# A nanobody on the helices of a virion structural protein

The surface our binder covers is mostly helical, with leucines and alanines lying among charged side chains. It belongs to a virion structural protein, and the binder is a nanobody. Every structure and binding effect you will meet comes from computation, with nothing measured.

Here is the target: MAGRFESQLRGFGITALDKVDKIRRASVLELFKLVIYASPVDTGRLRGNWQTTINSPATAQIERTDANGGLALAEAMANLGGLLDVVWFTNNLPYAERIEYDGWSRQAPEGMVRKHVAQWRRIVEAKARALGR

And here is the starting nanobody: QVQLQESGGGLVQAGGSLRLSCAASGSTSSIIAMGWYRQAPGKEREQVAGIALDGRTSYADSVKGRFTISRDNDTVYLQMNSLKPEDTAVYYCAASLFFEDFSVGDMNYWGQGTQVTVSS

Predicted complex (target, then binder):
């Protein structure tokens, strides 16, 4: 009994973890996509400075211009980590805070991050519903 | 909800070219991958080409070197060169909310299809 029950329980645990990770990765990527695309574009420096790292935040600015957001998104897809990791999404440009909180850009009068973080539960729930079908 | 609209299909002579377009609308932020699929009469739907958010692409062996998938925001294109009568099919655009493996079963949304006919 114990061996057969453990095998069934272990199989359920693996399947449930796979589903959670699938929902996690897709939800995080949608959130990051929304933040990147909400970031104002002049030269693409702001979008290019969205960095995705695992377990510790990026601390430097980088020399990346990314007007369409594709390079930042590719980095995000590569750095989603696993279920036990903390994924950091960081922008270290000095004026990013002013755009986020002070309305410095007409392209993002309500900021880039707070607007979409508020949608996190909805995003996760939508992905979960789509997978459960 | 995501809606997909294909265009660019038609009749072309063998050796010719066509460019298909697929415009996504609605909740497009949710899309993780998009692709082109085709179905000839009496056959199962099969993958032609796929593209992920990071720009990674995948192609069916039968079209490698002749077809090119590309993406511009929420629009995906399929450039089809050196067309053969065997390429005659209804071509479908599809979008996935989860993966880049591009299998038919993993696609969450489908367009209505556009006919491509390649004459001898």
């Amino acid at each position: 009994m114990a061996g057969r029950f453990e095998s069934q329980l272990r199989g359920f645990g693996i399947t449930a973890l796979d589903k959670v990770d699938k929902i996690r990765r897709a939800s995080v990527l949608e959130l990051f996509k929304l933040v990147i695309y909400a970031s104002p574009v002049d030269t693409g420096r702001l979008r290019g400075n969205w960095q995705t790292t695992i377990n510790s935040p990026a601390t430097a600015q980088i020399e990346r211009t990314d007007a369409n957001g594709g390079l930042a998104l590719a980095e995000a897809m590569a750095n989603l980590g696993g279920l036990l990791d903390v994924v950091w999404f960081t922008n270290n440009l000095p004026y990013a805070e002013r755009i986020e909180y002070d309305g410095w850009s007409r392209q993002a009068p309500e900021g880039m991050v707070r607007k979409h973080v508020a949608q996190w539960r909805r995003i996760v729930e939508a992905k979960a519903r789509a997978l459960g079908r | 909800q995501v809606q997909l609209q294909e265009s660019g299909g038609g009749l072309v002579q063998a050796g010719g070219s066509l460019r298909l377009s697929c415009a996504a609308s609605g909740s497009t932020s949710s899309i993780i991958a998009m692709g082109w699929y085709r179905q000839a009469p009496g056959k199962e739907r099969e993958q032609v080409a796929g593209i992920a958010l990071d720009g990674r692409t995948s192609y069916a062996d039968s079209v490698k070197g002749r077809f090119t998938i590309s993406r511009d925001n929420d629009t995906v294109y399929l450039q089809m060169n050196s067309l053969k009568p065997e390429d005659t099919a209804v071509y479908y655009c599809a979008a996935s909310l989860f993966f880049e493996d591009f299998s038919v079963g993993d696609m969450n949304y489908w367009g209505q299809g556009t006919q491509v006919t390649v004459s001898s």

Numbering runs sequentially along each chain, without an antibody scheme. Mutations are always in the binder, and each candidate is compared with the parent sequence, the best design so far.

## L53D

The predicted binding call for L53D is a large loss. In CDR2, Leu53 rests against the target's Leu29 and Lys33, while the aspartate version finds no reliable pose. A charge is probably costly beside that leucine.

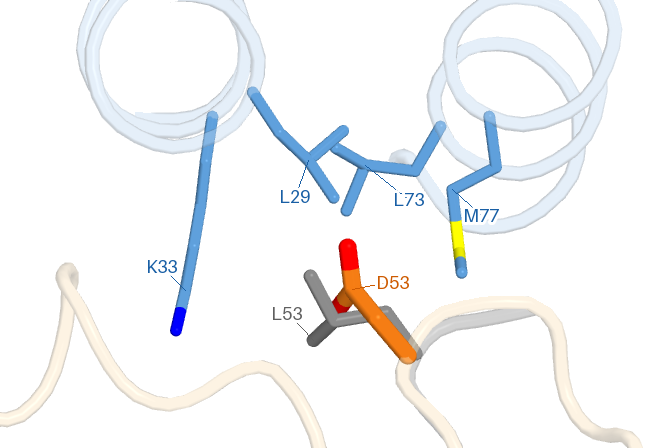
L53D laid onto the parent's pose near target Leu29 and Lys33, with the old side chain gray, the new one orange and target residues blue. Here and below, any dashes link polar atoms that lie close in one sampled model; the text goes by what most predictions agree on, which may be fewer bonds.

## L97M/F99K

With L97M/F99K, the binder is predicted to hold the target far less firmly. In the parent's CDR3, Leu97 makes a backbone hydrogen bond to the target's Lys127, and Phe99 lies against its Arg25. No dependable pose remains. Lysine beside arginine may be repulsive, but we cannot separate the two mutations.

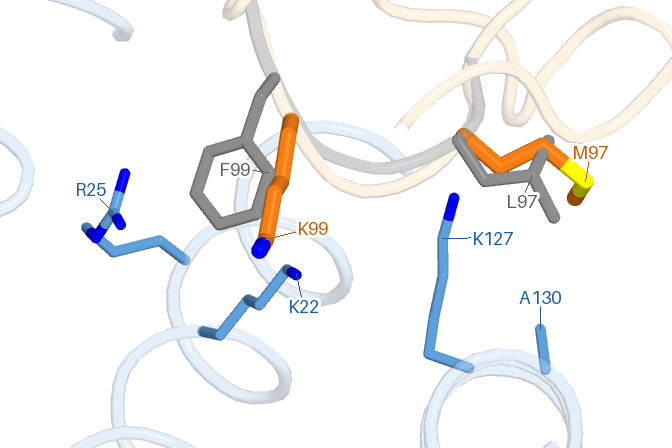
L97M/F99K laid onto the parent's pose near target Arg25 and Lys127.

## I32Y/L53I

I32Y/L53I is a predicted gain for binding. In CDR1, Ile32 touches only the target's Leu29. Tyrosine keeps that contact, and also packs against and hydrogen-bonds to Glu30 and Lys33. Position 53 trades the target's Leu29 and Lys33 for Leu73 and Met77, hydrophobic company for an isoleucine.

Elsewhere, the binder's Asp106 gains a salt bridge to the target's Lys22, while its Ser29 and Ser30 lose hydrogen bonds. The credit belongs to the pair, and both mutations enter the parent sequence.

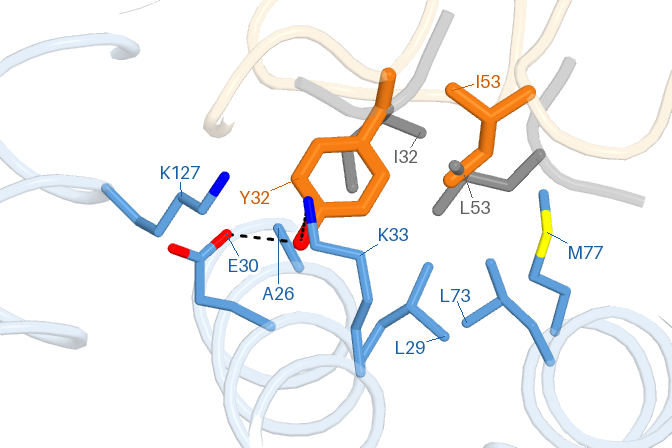
I32Y/L53I among target Leu29, Glu30, Lys33, Leu73 and Met77.

## D54W/F99M

Swapped into the parent sequence, D54W/F99M sharply impairs predicted binding. Asp54 sits against the target's Ala74 and Met77, and Phe99 now covers its Leu29, Met77 and Leu80. The candidate has no convincing pose. Tryptophan could be too bulky, methionine too flexible, or both.

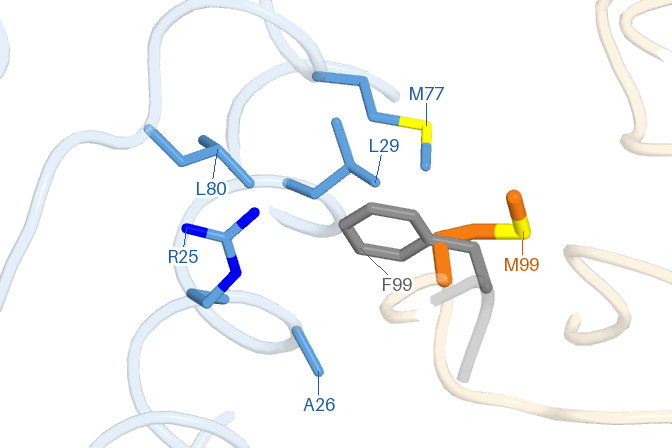
F99M near target Leu29, Met77 and Leu80.

## Y32L

The computed call for Y32L is a gain. Leucine gives up the tyrosine's hydrogen bonds and settles against the target's Ala26, Leu29 and Glu30. Next door, the backbones of binder Ser30 and Ile31 recover their bonds to target Lys127 and Lys33, and binder Ile53 meets Lys33. My inference is that a compact hydrophobic side chain lets the loop seat better. We carry Leu32 forward.

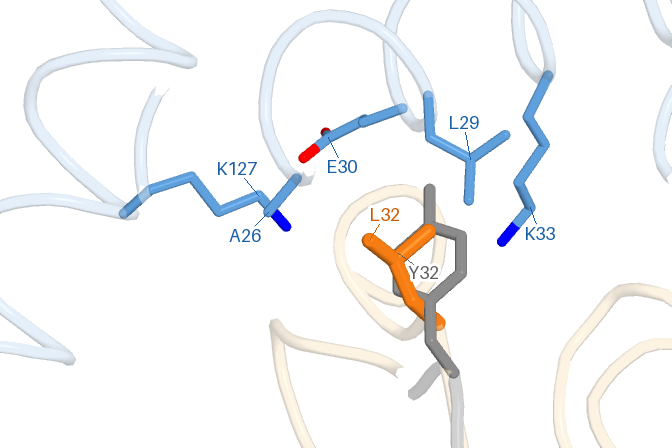
Y32L beside target Ala26, Leu29 and Glu30.

## F99H

With F99H, the modelled binder holds the target far less firmly. Phe99 spans the target's Arg25, Leu29, Met77 and Leu80, whereas histidine yields no reliable pose. A smaller, more polar ring seems a poor match for this largely hydrophobic patch.

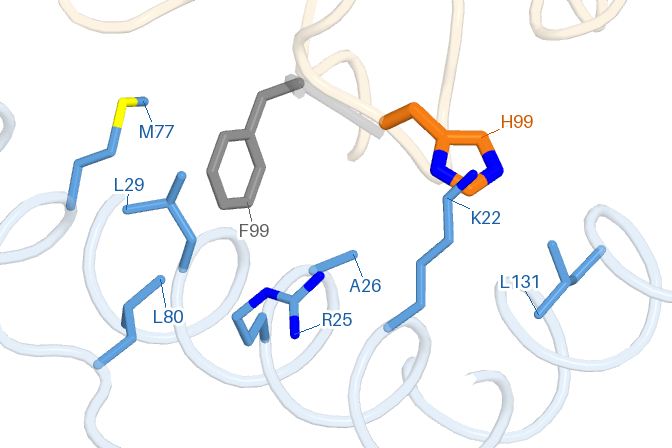
F99H laid onto the parent's pose near target Arg25, Leu29, Met77 and Leu80.

## N108S

N108S is predicted to be roughly binding-neutral. Asparagine and serine both just graze the target's Ala130, so little seems to be at stake at this CDR3 position. The parent sequence keeps Asn108.

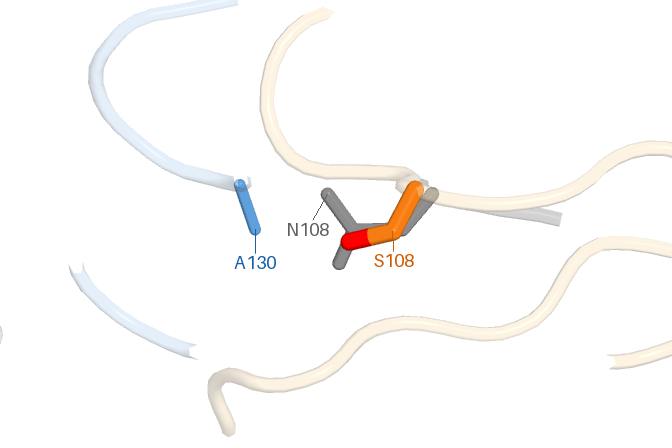
N108S beside target Ala130.

## F99R

Placed in the parent sequence, F99R severely impairs computed binding, and no trustworthy pose emerges. Arginine would bring a charge to the target's Leu29, Met77 and Leu80, right beside its positive Arg25. That is plausibly a double penalty.

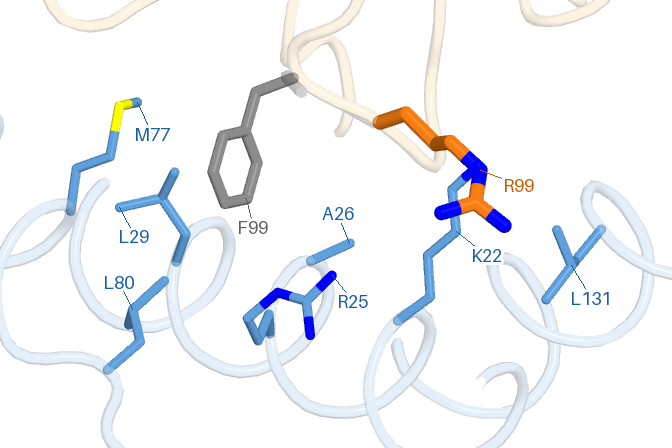
F99R laid onto the parent's pose near target Arg25, Leu29, Met77 and Leu80.

## I31Q

The predicted call for I31Q is a large loss. Ile31 bonds to the target's Lys33 through its backbone, which glutamine could do too, yet the candidate has no settled pose. The contacts do not explain this one.

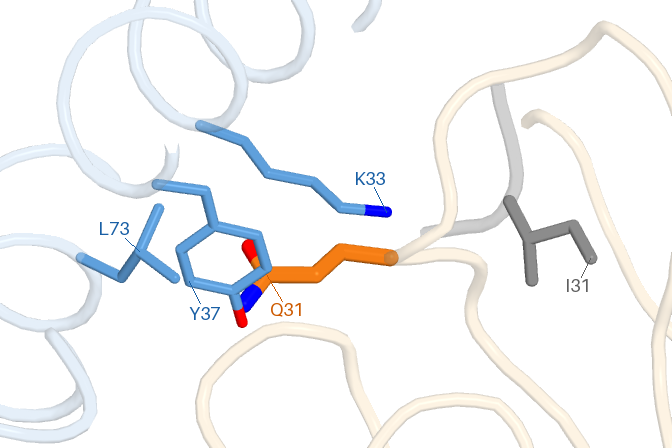
I31Q laid onto the parent's pose near target Lys33, Tyr37 and Leu73.

## S30F

With S30F, the binder is expected to grip the target much less firmly. The backbone of Ser30 bonds to the target's Lys127. Phenylalanine instead packs against Lys33 and Tyr37, with a backbone bond to Lys33, in a different pose altogether. The ring may simply not fit the original arrangement.

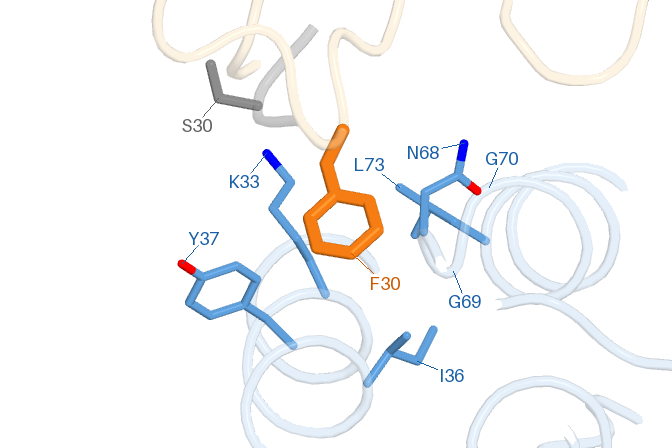
S30F near target Lys33 and Tyr37, with the old binder laid onto the new pose.

## R56Q/F99R

R56Q/F99R is a large predicted loss for binding, with no dependable pose. In CDR2, Arg56 only brushes the target's Met77, while Phe99 covers the hydrophobic patch. F99R does comparable damage alone, so we learn little about Gln56.

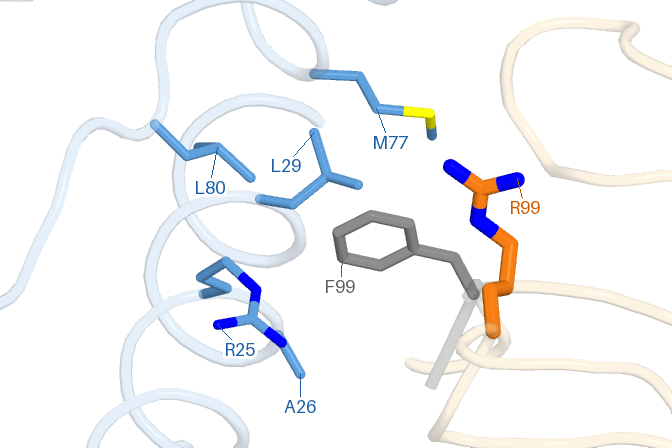
F99R laid onto the parent's pose near target Arg25, Leu29, Met77 and Leu80.

## E100S

Swapped into the parent sequence, E100S impairs modelled binding. In CDR3, Glu100 forms a salt bridge with the target's Arg25. Serine, short and uncharged, makes no lasting contact, and the neighbouring Phe99 loses Arg25 too. New hydrogen bonds elsewhere, including binder Arg71 to target Tyr37, apparently do not compensate.

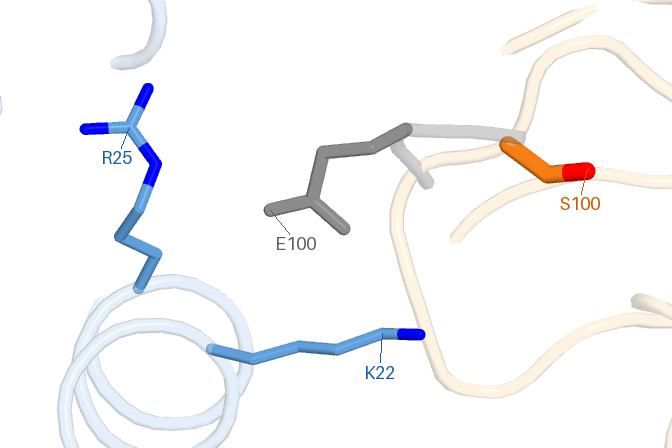
E100S near target Lys22 and Arg25.

## F98Y/F99L

The computed call for F98Y/F99L is a large loss. Phe98 nestles among the target's Lys22, Ala26, Lys127, Ala130 and Leu131, with Phe99 on the adjoining patch. These substitutions look conservative, yet no credible pose survives. The added hydroxyl, the missing ring or both could be responsible.

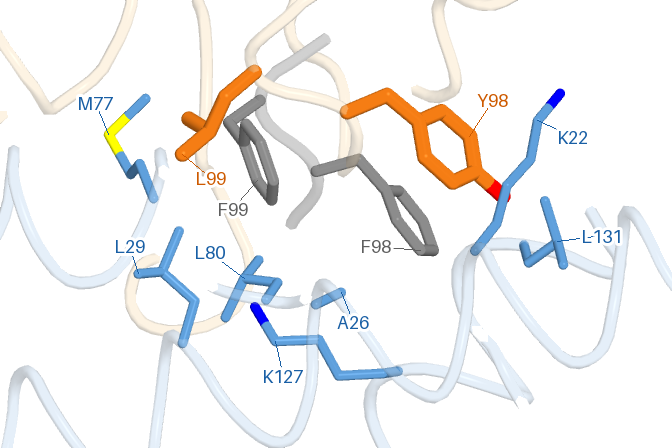
F98Y/F99L among target Ala26, Leu29, Met77, Leu80 and Leu131.

## S30D/F98E

With S30D/F98E, the predicted hold on the target is far weaker. Glu98 makes a salt bridge to the target's Lys127 but gives up the phenylalanine's broad packing. Asp30 loses the backbone bond to Lys127 and only skims target Lys33 and Tyr37. The pose shifts, and binder Leu32 leaves target Ala26 and Glu30. The new charge pair does not appear to repay all that.

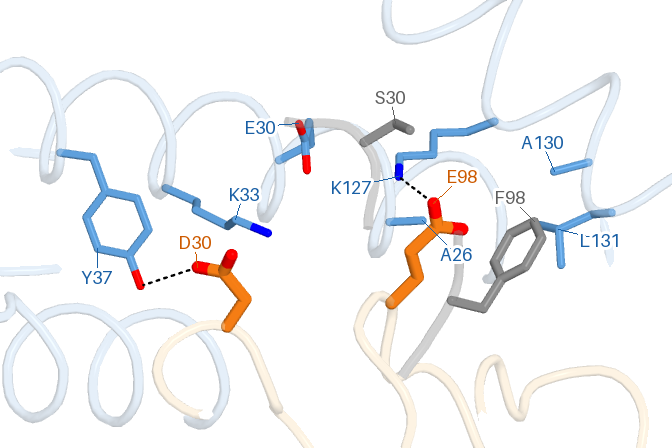
S30D/F98E near target Lys33, Tyr37, Lys127 and Leu131.

## S29D/I53H

S29D/I53H is a large loss for computed binding. Both original residues meet the target's Lys33, Ser29 through its backbone and Ile53 by packing, and the candidate lacks a reliable pose. Aspartate might be repelled by the target's Glu30, or histidine might be too polar.

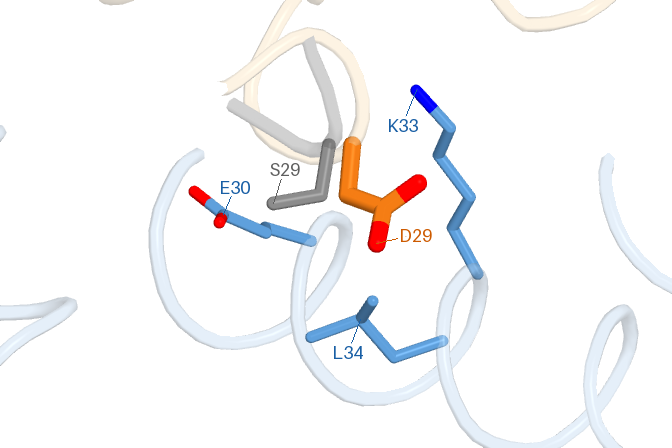
S29D laid onto the parent's pose near target Glu30, Lys33 and Leu34.

## F98L

Introduced into the parent sequence, F98L impairs predicted binding. Where phenylalanine packs closely, leucine only grazes the target's Lys22, Ala26 and Leu131, and binder Asp106 loses its salt bridge to Lys22. Hydrophobicity alone seems insufficient without the ring's size and shape.

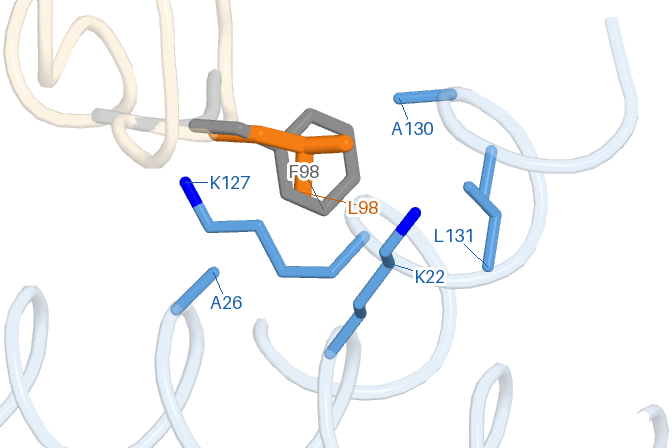
F98L among target Lys22, Ala26, Lys127, Ala130 and Leu131.

## I31F/N108D

The modelled call for I31F/N108D is a large loss. Ile31's backbone bond to the target's Lys33 disappears, as does Asn108's light touch on Ala130, and neither replacement makes steady contact. The pose shifts, rearranging CDR1's contacts. Since Gln31 also fares poorly, isoleucine may help shape the loop, though Asp108 could contribute here.

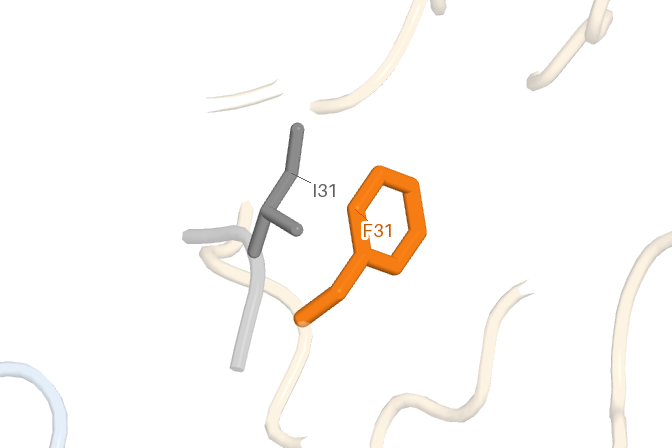
I31F, with no target residue close enough to be drawn.

## S29F/I53L

With S29F/I53L, the binder is predicted to hold the target far less firmly. Phe29 replaces a backbone bond with packing on the target's Lys33, Leu34 and Tyr37, while position 53 leaves Lys33 for Leu73, Ala74 and Met77. But the pose shifts, and binder Ser30 and Ile31 lose their backbone bonds. The new packing seems to come at the expense of CDR1's seating, though neither mutation is isolated.

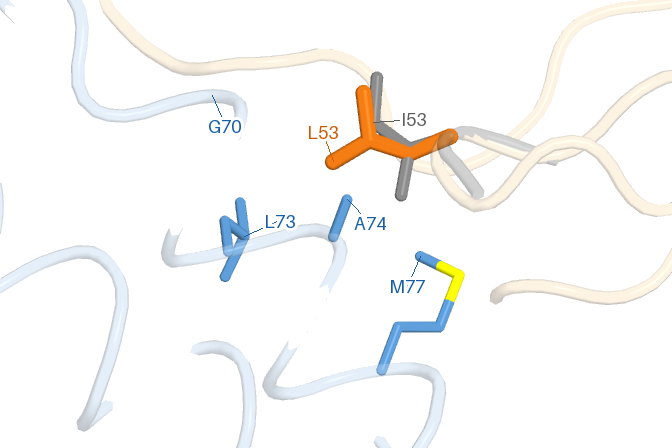
I53L near target Leu73, Ala74 and Met77, with the old binder laid onto the new pose.

## What this target wants

The best design overall is the Y32L candidate, which differs from the start by I32L/L53I. Its predicted binding is far better than the starting nanobody's, and confidence in the modelled interface is moderate.

Here is its sequence: QVQLQESGGGLVQAGGSLRLSCAASGSTSSILAMGWYRQAPGKEREQVAGIAIDGRTSYADSVKGRFTISRDNDTVYLQMNSLKPEDTAVYYCAASLFFEDFSVGDMNYWGQGTQVTVSS

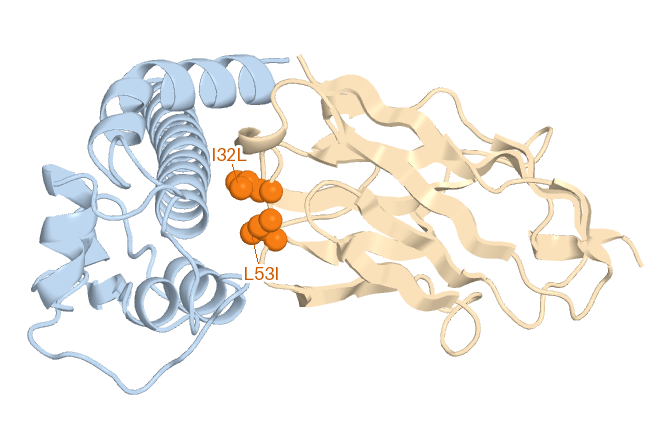
The final complex, with the target pale blue, the binder pale orange and the side chains that differ from the start as orange spheres.

So what do the predictions favor? In CDR3, they favor a pair of phenylalanines: Phe98 between the target's Ala26 and Leu131, and Phe99 over its Leu29, Met77 and Leu80. Acidic residues flank them, with binder Glu100 pairing with target Arg25 and binder Asp106 with target Lys22, although only Glu100 is tested by mutation.

In CDR1, they favor leucine at 32, against the target's Ala26, Leu29 and Glu30. They also favor keeping the binder's Ser29, Ser30 and Ile31, whose backbones bond to target Lys33 and Lys127. In CDR2, position 53 does best with an aliphatic side chain, with isoleucine arriving only as part of a pair. Position 108 tolerates serine.

The predictions steer us away from charged or polar residues at 53 and 99, from giving up the ring at 98 or the acid at 100, and from bulky aromatics at 29 through 31. On this surface, new contacts bring no predicted benefit in the candidates that gain them by moving the binder out of its pose.